How does a nanobody grip a surface that mixes greasy side chains with charged and polar ones? Burying leucine or isoleucine is favorable, but any glutamate, lysine or backbone group covered along the way needs a partner to replace the water it loses. The target, a Mrr-like N-terminal domain-containing restriction system protein from candidate phyla bacteria, poses this problem across a patch of helices and loops.

Target: MQKNSTKIANFSVNDLILFCIHSIVLNSEQCSFERLVKECFTLFPDTLKFSRYPIWPDSRKLDRPLRALRSEKLIIGDSKNYFILTKTGEEKALEVAKSLRQGKLL

Starting nanobody: QVQLQESGGGLVQPGGSLRLSCAASGSTSSIYQMGWYRQVPGKERELVATILWSGSTNFADSARGRFTISRGNAKNTVYLQMNNLKPEDTAVYYCWSKSYSSPGEKTWGQGTQVTVSS

In silico complex, binder last:
């Protein structure tokens, strides 16, 4: 059974991407756009896969979610540099992480 | 700007414990991450532990299960409790912080020596 594929429908793409940013920064890494693509594709491949080439990530699928997360003031930064969680973003990301753990998706 | 001062390092026998402290001063209200790195001479600094503003924590594999990281009540002090110390834990331990006033950049303490010798 593929990891996380059957339960992802209970979470918005925005929530899953926020969780990925949280995972990266918690590991003391800089959350560049490329690093985020790798994390999101590793943990939640259905959110980024190309329909014809599912082993490859379609990084453009992050554009609208990242814009939404910035608009909601959950993250700051941009794709040319790196992303950082705001304090509100950390609180939301922690809620998502707890929900993922309770659903046994982690 | 933020200043960090570490304390609590020293000499300990294998299997022993030490508690490191890192006190932050200055513009501490904008700190959103703190943690510990360590450096063995001739090697690059490596992550030991991270604590986020929310209280979320993470550890390097070498520290997991033996070390804990916590924050004091005022959130200006971070502690690293190191248990079951091994000779390979010998290093200079550096506290670091990140602040919204200089986003993405770490501020470092001066380091405290931990030596584990049989």
């Amino acid at each position: 059974m593929q990891k996380n594929s059957t339960k992802i429908a209970n979470f918005s793409v925005n929530d899953l991407i926020l969780f990925c940013i949280h995972s990266i920064v918690l590991n003391s890494e800089q959350c560049s756009f490329e690093r985020l693509v790798k994390e999101c594709f590793t943990l939640f491949p259905d959110t980024l896969k190309f329909s014809r080439y599912p082993i490859w990530p379609d990084s453009r699928k992050l554009d609208r979610p990242l814009r939404a997360l910035r608009s909601e003031k959950l993250i700051i930064g941009d794709s040319k540099n790196y992303f950082i969680l705001t304090k509100t973003g950390e609180e939301k990301a922690l809620e998502v992480a707890k929900s993922l753990r309770q659903g046994k998706l982690l | 700007q933020v200043q960090l001062q570490e304390s609590g390092g020293g000499l300990v026998q294998p299997g022993g414990s030490l508690r490191l402290s890192c006190a932050a001063s200055g513009s501490t209200s904008s700190i959103y991450q703190m943690g510990w790195y360590r450096q063995v001479p001739g090697k690059e600094r490596e992550l030991v532990a991270t604590i986020l503003w929310s209280g979320s924590t993470n550890f390097a594999d070498s520290a997991r299960g033996r070390f804990t990281i916590s924050r004091g009540n005022a959130k200006n002090t971070v502690y690293l409790q190191m248990n079951n110390l091994k000779p390979e834990d010998t290093a200079v331990y550096y506290c670091w912080s990140k602040s919204y006033s200089s986003p993405g950049e770490k501020t470092w303490g001066q380091g405290t020596q931990v030596t584990v010798s049989s």

All structures and outcomes are computed, with a score for the modelled interface standing in for laboratory measurement. Numbering is sequential along each chain, and residues belong to the binder unless marked as the target's. Each mutant is built on, and compared with, the best design so far.

## Mutant 1

In CDR2, T50 packs against target L26 and hydrogen-bonds to its backbone. In CDR3, G104 grazes target Y82 and I84. What do T50Y and G104H do?

Result: Predicted affinity is far lower, and no reliable pose emerges. Either ring may crowd a position that held a small residue.

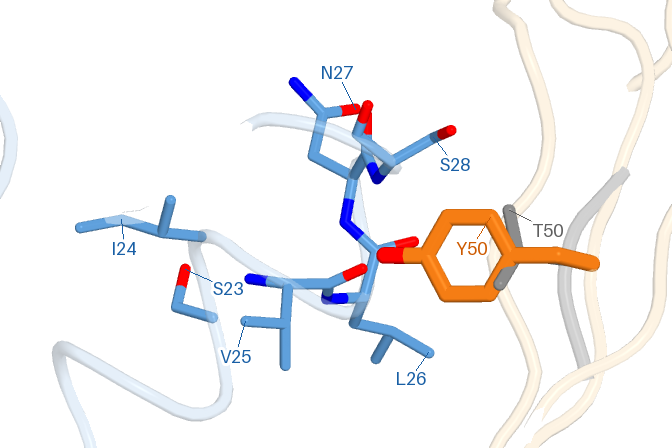
T50Y on the earlier pose beside target S23 to S28, with the old side chain gray, the new one orange and the target blue. The close-ups each come from a single predicted structure, whose polar contacts are dashed; only those that persist from model to model count as bonds in the text.

## Mutant 2

S56 rests on target L26, while the backbone of P103 hydrogen-bonds to target Y82. How do S56F and P103S fare?

Result: The mutant is far inferior by the score, with no dependable placement. Phenylalanine may be too large, or losing proline may loosen CDR3.

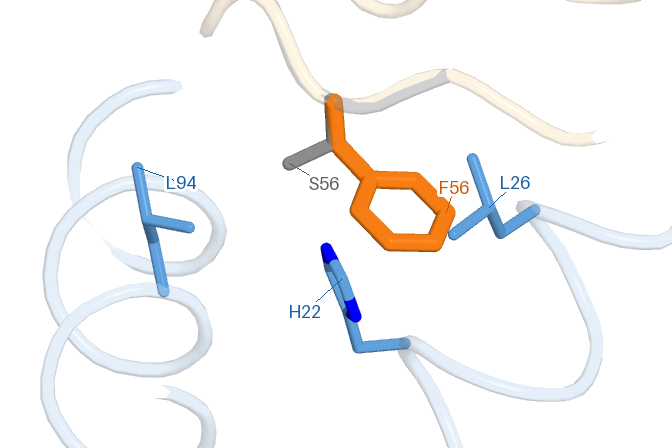
S56F on the earlier pose, near target H22, L26 and L94.

## Mutant 3

Neither K98 nor S102, both in CDR3, touches the target consistently. Do K98L and S102N matter?

Result: Predicted affinity increases, and both edits are carried forward. Neither new residue makes a steady contact, and S56 stops packing on target L26, so the contacts do not explain the gain.

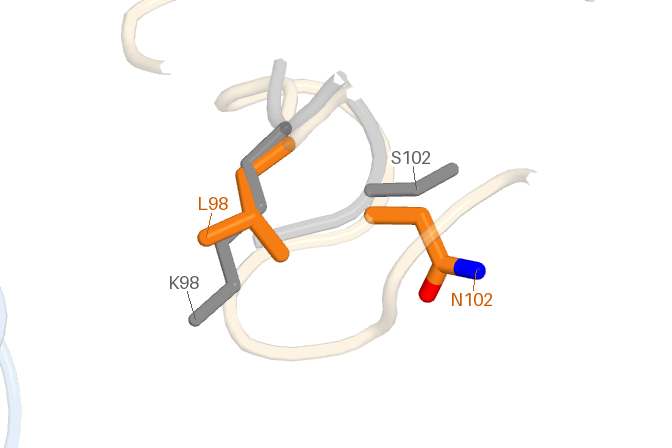
K98L and S102N, with no target residue close enough to draw.

## Mutant 4

In CDR1, Q33 hydrogen-bonds to the backbone of target V25. T50 now only brushes target V25, L26 and S28, as G104 does target Q30, Y82 and I84. What follows from Q33E, T50A and G104E?

Result: Predicted affinity decreases sharply, and the pose is uncertain. Two new carboxylates may be costly to bury, but no edit is isolated.

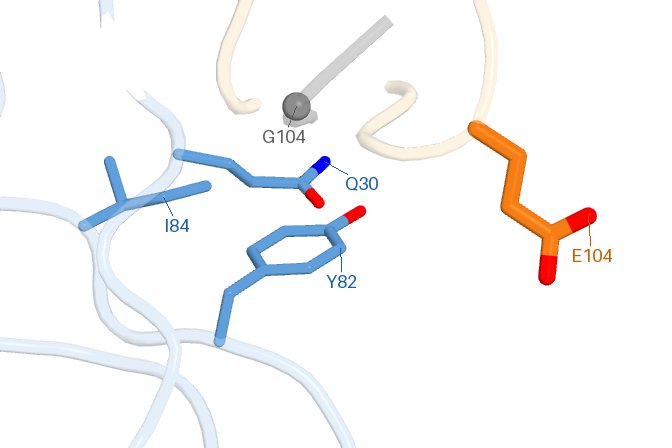
G104E on the earlier pose, near target Q30, Y82 and I84.

## Mutant 5

W53 lies against target K87, and its backbone hydrogen-bonds to target E90. E105 has no steady contact. What about W53I with E105G?

Result: By the score, this pair is far inferior. With no trustworthy pose, the contacts offer no explanation.

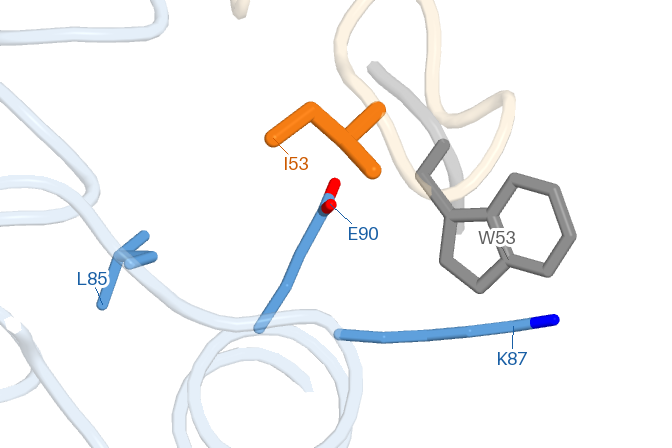
W53I near target L85, K87 and E90.

## Mutant 6

S54 hydrogen-bonds to target E90 through both backbone and side chain, and K106 hydrogen-bonds to target S28. How does the interface take S54Y and K106H?

Result: Predicted affinity is much lower, and the binder finds no convincing position. Tyrosine may not fit against the target helix, or histidine may fall short of lysine's reach.

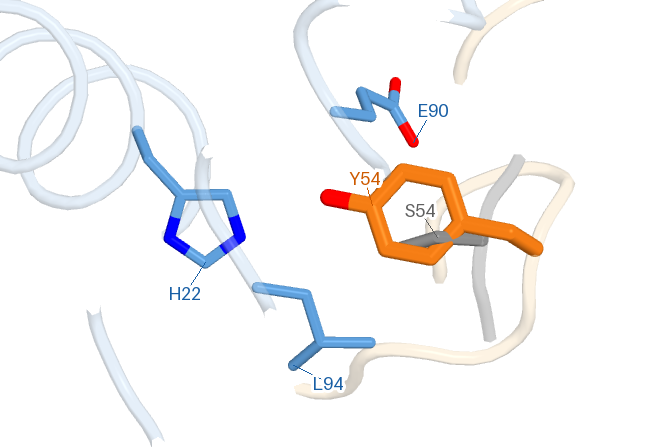
S54Y on the earlier pose, near target H22, E90 and L94.

## Mutant 7

S29 skims target K87. Y32 and P103 both pack on target I84, and the P103 backbone bonds to target Y82. What do S29G, Y32L and P103W bring?

Result: Predicted affinity decreases. G29 makes a backbone hydrogen bond to target K87, L32 packs on that lysine, and W103 meets target G77. However, Q33, S54 and Y100 each lose a hydrogen bond. The new contacts probably fail to repay these losses and the packing given up on target I84.

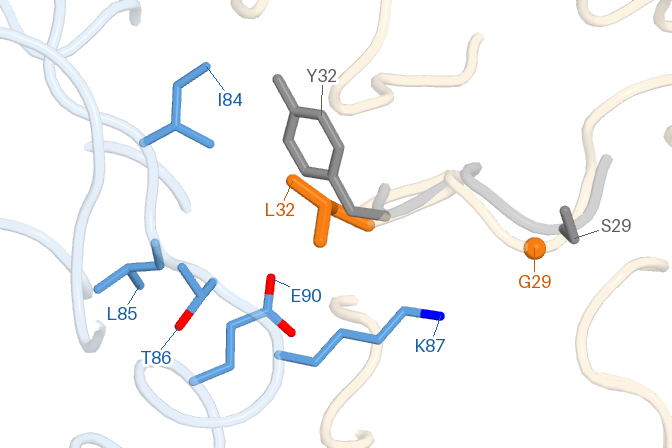
Y32L and S29G near target I84 to K87 and E90.

## Mutant 8

L52 packs on target L26 and E90, while G104 lightly touches target Q30, Y82 and I84. What is the effect of L52K and G104Y?

Result: The mutant is far inferior by the score and lacks a reliable pose. Lysine could pair with glutamate, but here it may put a charge against target L26. The tyrosine's bulk is another suspect.

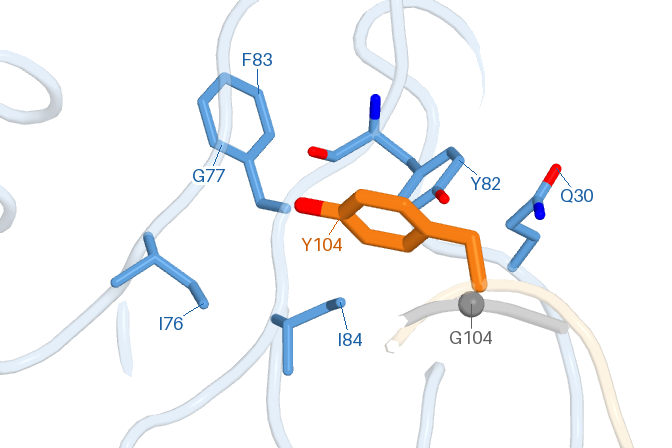
G104Y on the earlier pose, near target Q30, I76, G77 and Y82 to I84.

## Mutant 9

S30 makes no steady contact, L52 spans target L26 and E90, and S54 hydrogen-bonds to that glutamate. How do S30D, L52H and S54T compare?

Result: Predicted affinity drops steeply, with no credible pose. A second polar replacement for L52 suggests that its nonpolar packing matters, though the accompanying edits could be responsible.

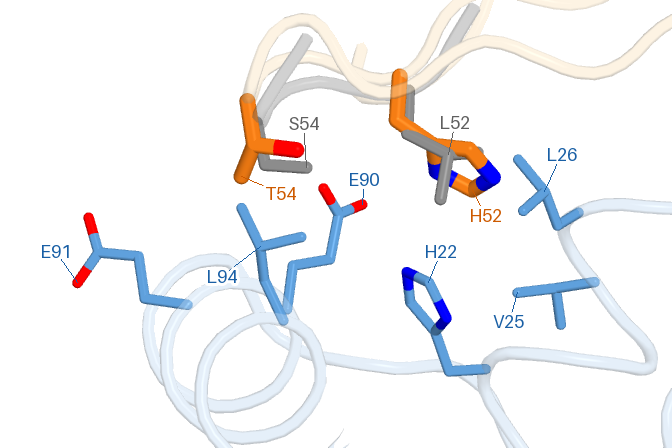
L52H and S54T on the earlier pose, near target H22, V25, L26, E90, E91 and L94.

## Mutant 10

W53 packs on target K87. Its backbone bonds to target E90, as do the backbone and hydroxyl of S54. What happens with W53I and S54A?

Result: Predicted affinity is higher, and both edits are kept. I53 retains the tryptophan's contacts, while A54 keeps its backbone bond and packs on target E90. The G55 backbone now bonds to target E90 too, and S56 packs on and hydrogen-bonds to target H22. N58 loses its bond to target N27, and Y100 lets go of target K87.

Smaller side chains may let CDR2 settle around the glutamate. W53I also appeared in mutant 5, so its effect seems to depend on the edit paired with it.

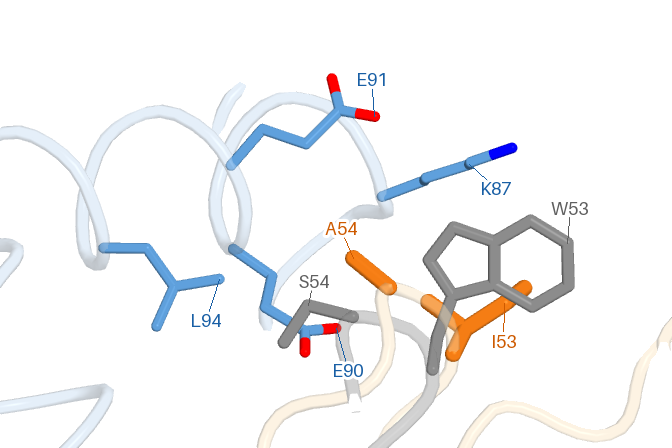
W53I and S54A near target K87, E90, E91 and L94.

## Mutant 11

T28 in CDR1 and E105 in CDR3 both lack steady contacts. Do T28I and E105G change anything?

Result: The mutant is inferior by the score. I28 finds no steady partner, G105 grazes target Q30, and G104 loses a backbone hydrogen bond to that glutamine. A shift in CDR3 may account for the decline.

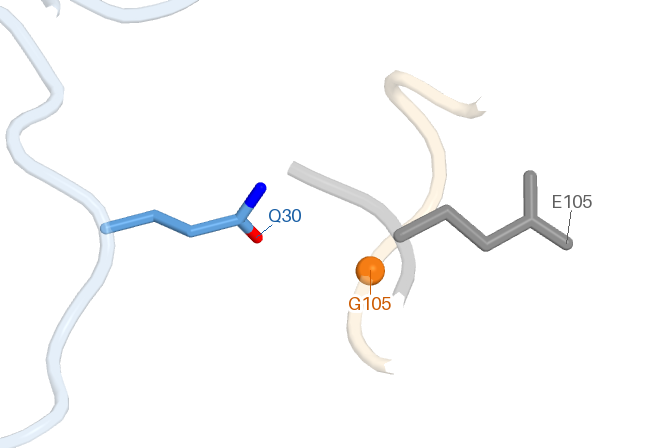
E105G near target Q30.

## Mutant 12

The G55 backbone bonds to target E90. S56 hydrogen-bonds to target H22 and E90 and packs on both, as well as on target L26. N58 packs on that leucine and bonds to its backbone. What do G55L, S56N and N58Q do?

Result: Predicted affinity is far lower, and the placement is unreliable. Longer side chains at 56 and 58 may misplace the hydrogen-bonding groups.

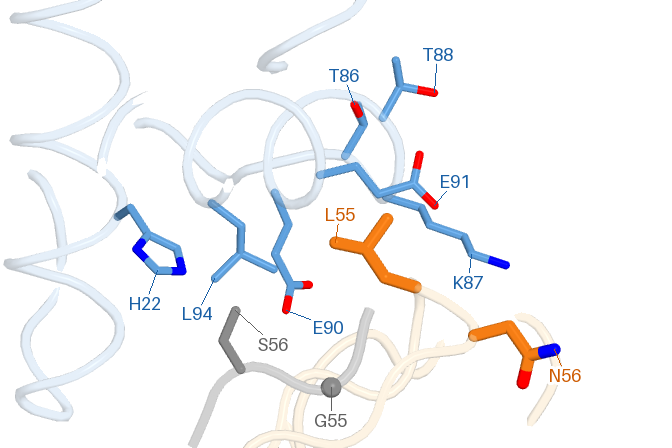
S56N and G55L on the earlier pose, near target H22, T86 to T88, E90, E91 and L94.

## Mutant 13

Y32 packs on target I84 and I53 on target K87. The backbones of I53 and G104 bond to target E90 and Q30, respectively. How do Y32L, I53T and G104E fare?

Result: Predicted affinity decreases, although all those contacts survive and E104 adds packing on target Y82. Y37, L47 and T50 gain contacts along target L26 to S28, while Q33 loses its bond to target V25. The contacts give no clear cause, though L32 and T53 may bury less nonpolar surface.

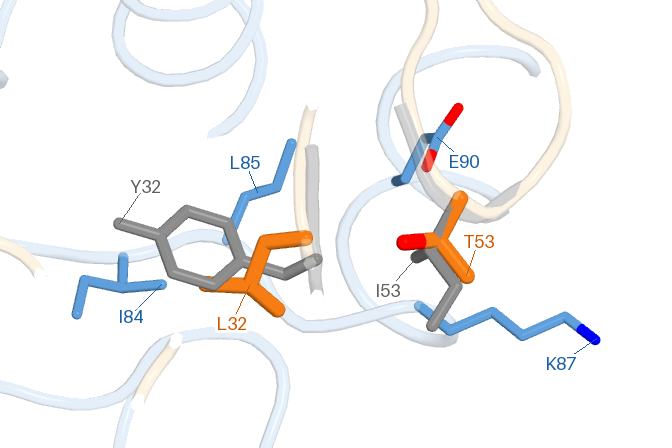
I53T and Y32L near target I84, L85, K87 and E90.

## Mutant 14

Y32 packs on target I84, and Q33 bonds to the backbone of target V25. Y100 covers target I76 and I84 and bonds to the backbone of target L85. What comes of Y32R, Q33L and Y100D?

Result: By the score, the mutant is inferior. R32 still packs on target I84, but L33 only brushes target V25, and D100 scarcely reaches the two isoleucines. A short, charged aspartate is probably a poor cover for this greasy patch.

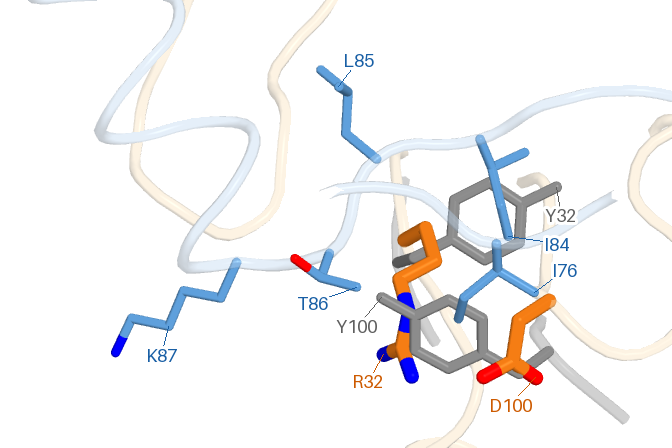
Y100D and Y32R near target I76 and I84 to K87.

## Mutant 15

Q33 hydrogen-bonds to the backbone of target V25, whereas S99 and E105 have no steady contact. What about Q33G, S99T and E105G?

Result: Predicted affinity increases, and all three edits are carried forward. G33 and T99 have no steady partners, and G105 grazes target Q30. Elsewhere, Y32 gains packing on target V25, framework L47 packs on target N27, and T50 bonds to the backbone of target L26.

Removing the glutamine may let its neighbors approach, although no edit is isolated. E105G, present in two inferior mutants, is evidently tolerated here.

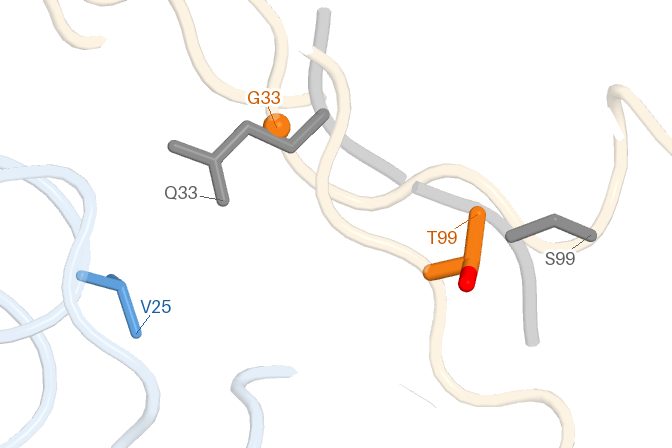
Q33G and S99T near target V25.

## Mutant 16

I53 packs on target K87, and the backbones of I53 and G55 bond to target E90. What do I53R and G55K offer?

Result: Predicted affinity is essentially unchanged, so the edits are not kept. Both backbone bonds persist, and neither new charge forms a salt bridge. R53 trades the packing for a hydrogen bond to the backbone of target L85, while G104 loses its bond to target Q30. Gains and losses may cancel.

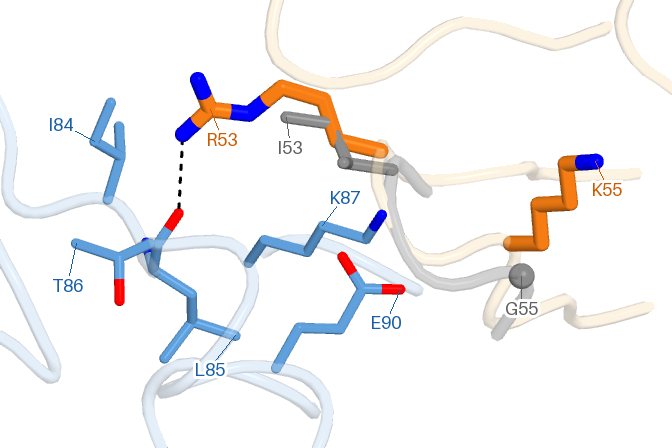
I53R and G55K near target I84 to K87 and E90.

## Mutant 17

L52 packs on target V25, L26 and E90. S56 packs on and hydrogen-bonds to target H22 and E90. What follows from L52R and S56V?

Result: Predicted affinity is much lower, and the binder adopts a different pose. R52 hydrogen-bonds to target S23 and forms a salt bridge with target E39, but lies near the like charge of target R35. V56 packs on target T42. Losing both the leucine and the serine hydroxyl probably undermines the original site.

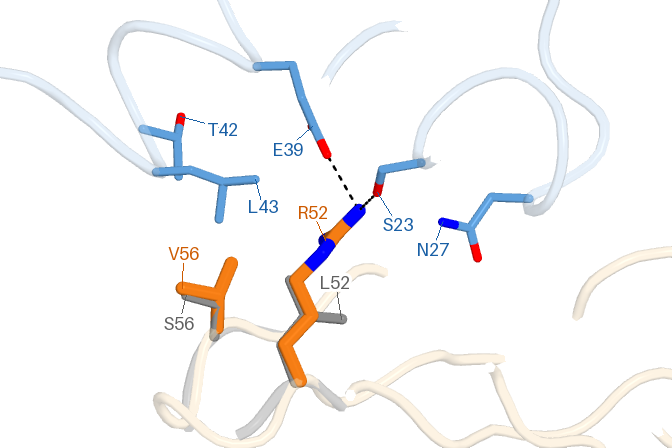
L52R and S56V with the old binder laid onto the new pose, near target S23, N27, E39, T42 and L43.

## What the target wants

The best design overall is mutant 15, carrying Q33G, W53I, S54A, K98L, S99T, S102N and E105G. Its predicted affinity is far higher than that of the starting nanobody, and its modelled interface is moderately confident.

Final nanobody: QVQLQESGGGLVQPGGSLRLSCAASGSTSSIYGMGWYRQVPGKERELVATILIAGSTNFADSARGRFTISRGNAKNTVYLQMNNLKPEDTAVYYCWSLTYSNPGGKTWGQGTQVTVSS

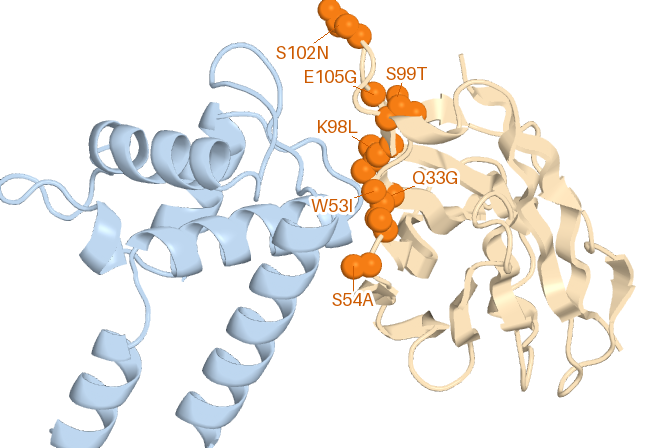
The final complex, with the target pale blue, the binder pale orange and side chains changed from the start as orange spheres.

The predictions favor a CDR2 that presents its backbone at positions 53 to 56 to target E90. Around it, they favor nonpolar L52 against target V25 and L26, I53 against target K87, a small residue at 54, and a serine at 56 that bonds to target H22 and E90. T50 and N58 supply compact polar groups for the backbone of target L26.

On the flanks, tyrosines at 32 and 100 cover target I84, and glycine at 33 may leave them room. Y37, L47, W96 and K106 meet target N27 and S28, while the G104 backbone bonds to target Q30.

The predictions disfavor mutants with aromatic rings at 50, 54, 56 or 104, polar or charged replacements for L52, or loss of either tyrosine. Adding positive charge at 53 and 55 brings no predicted gain. Because every mutant combines edits, each of these preferences is an inference.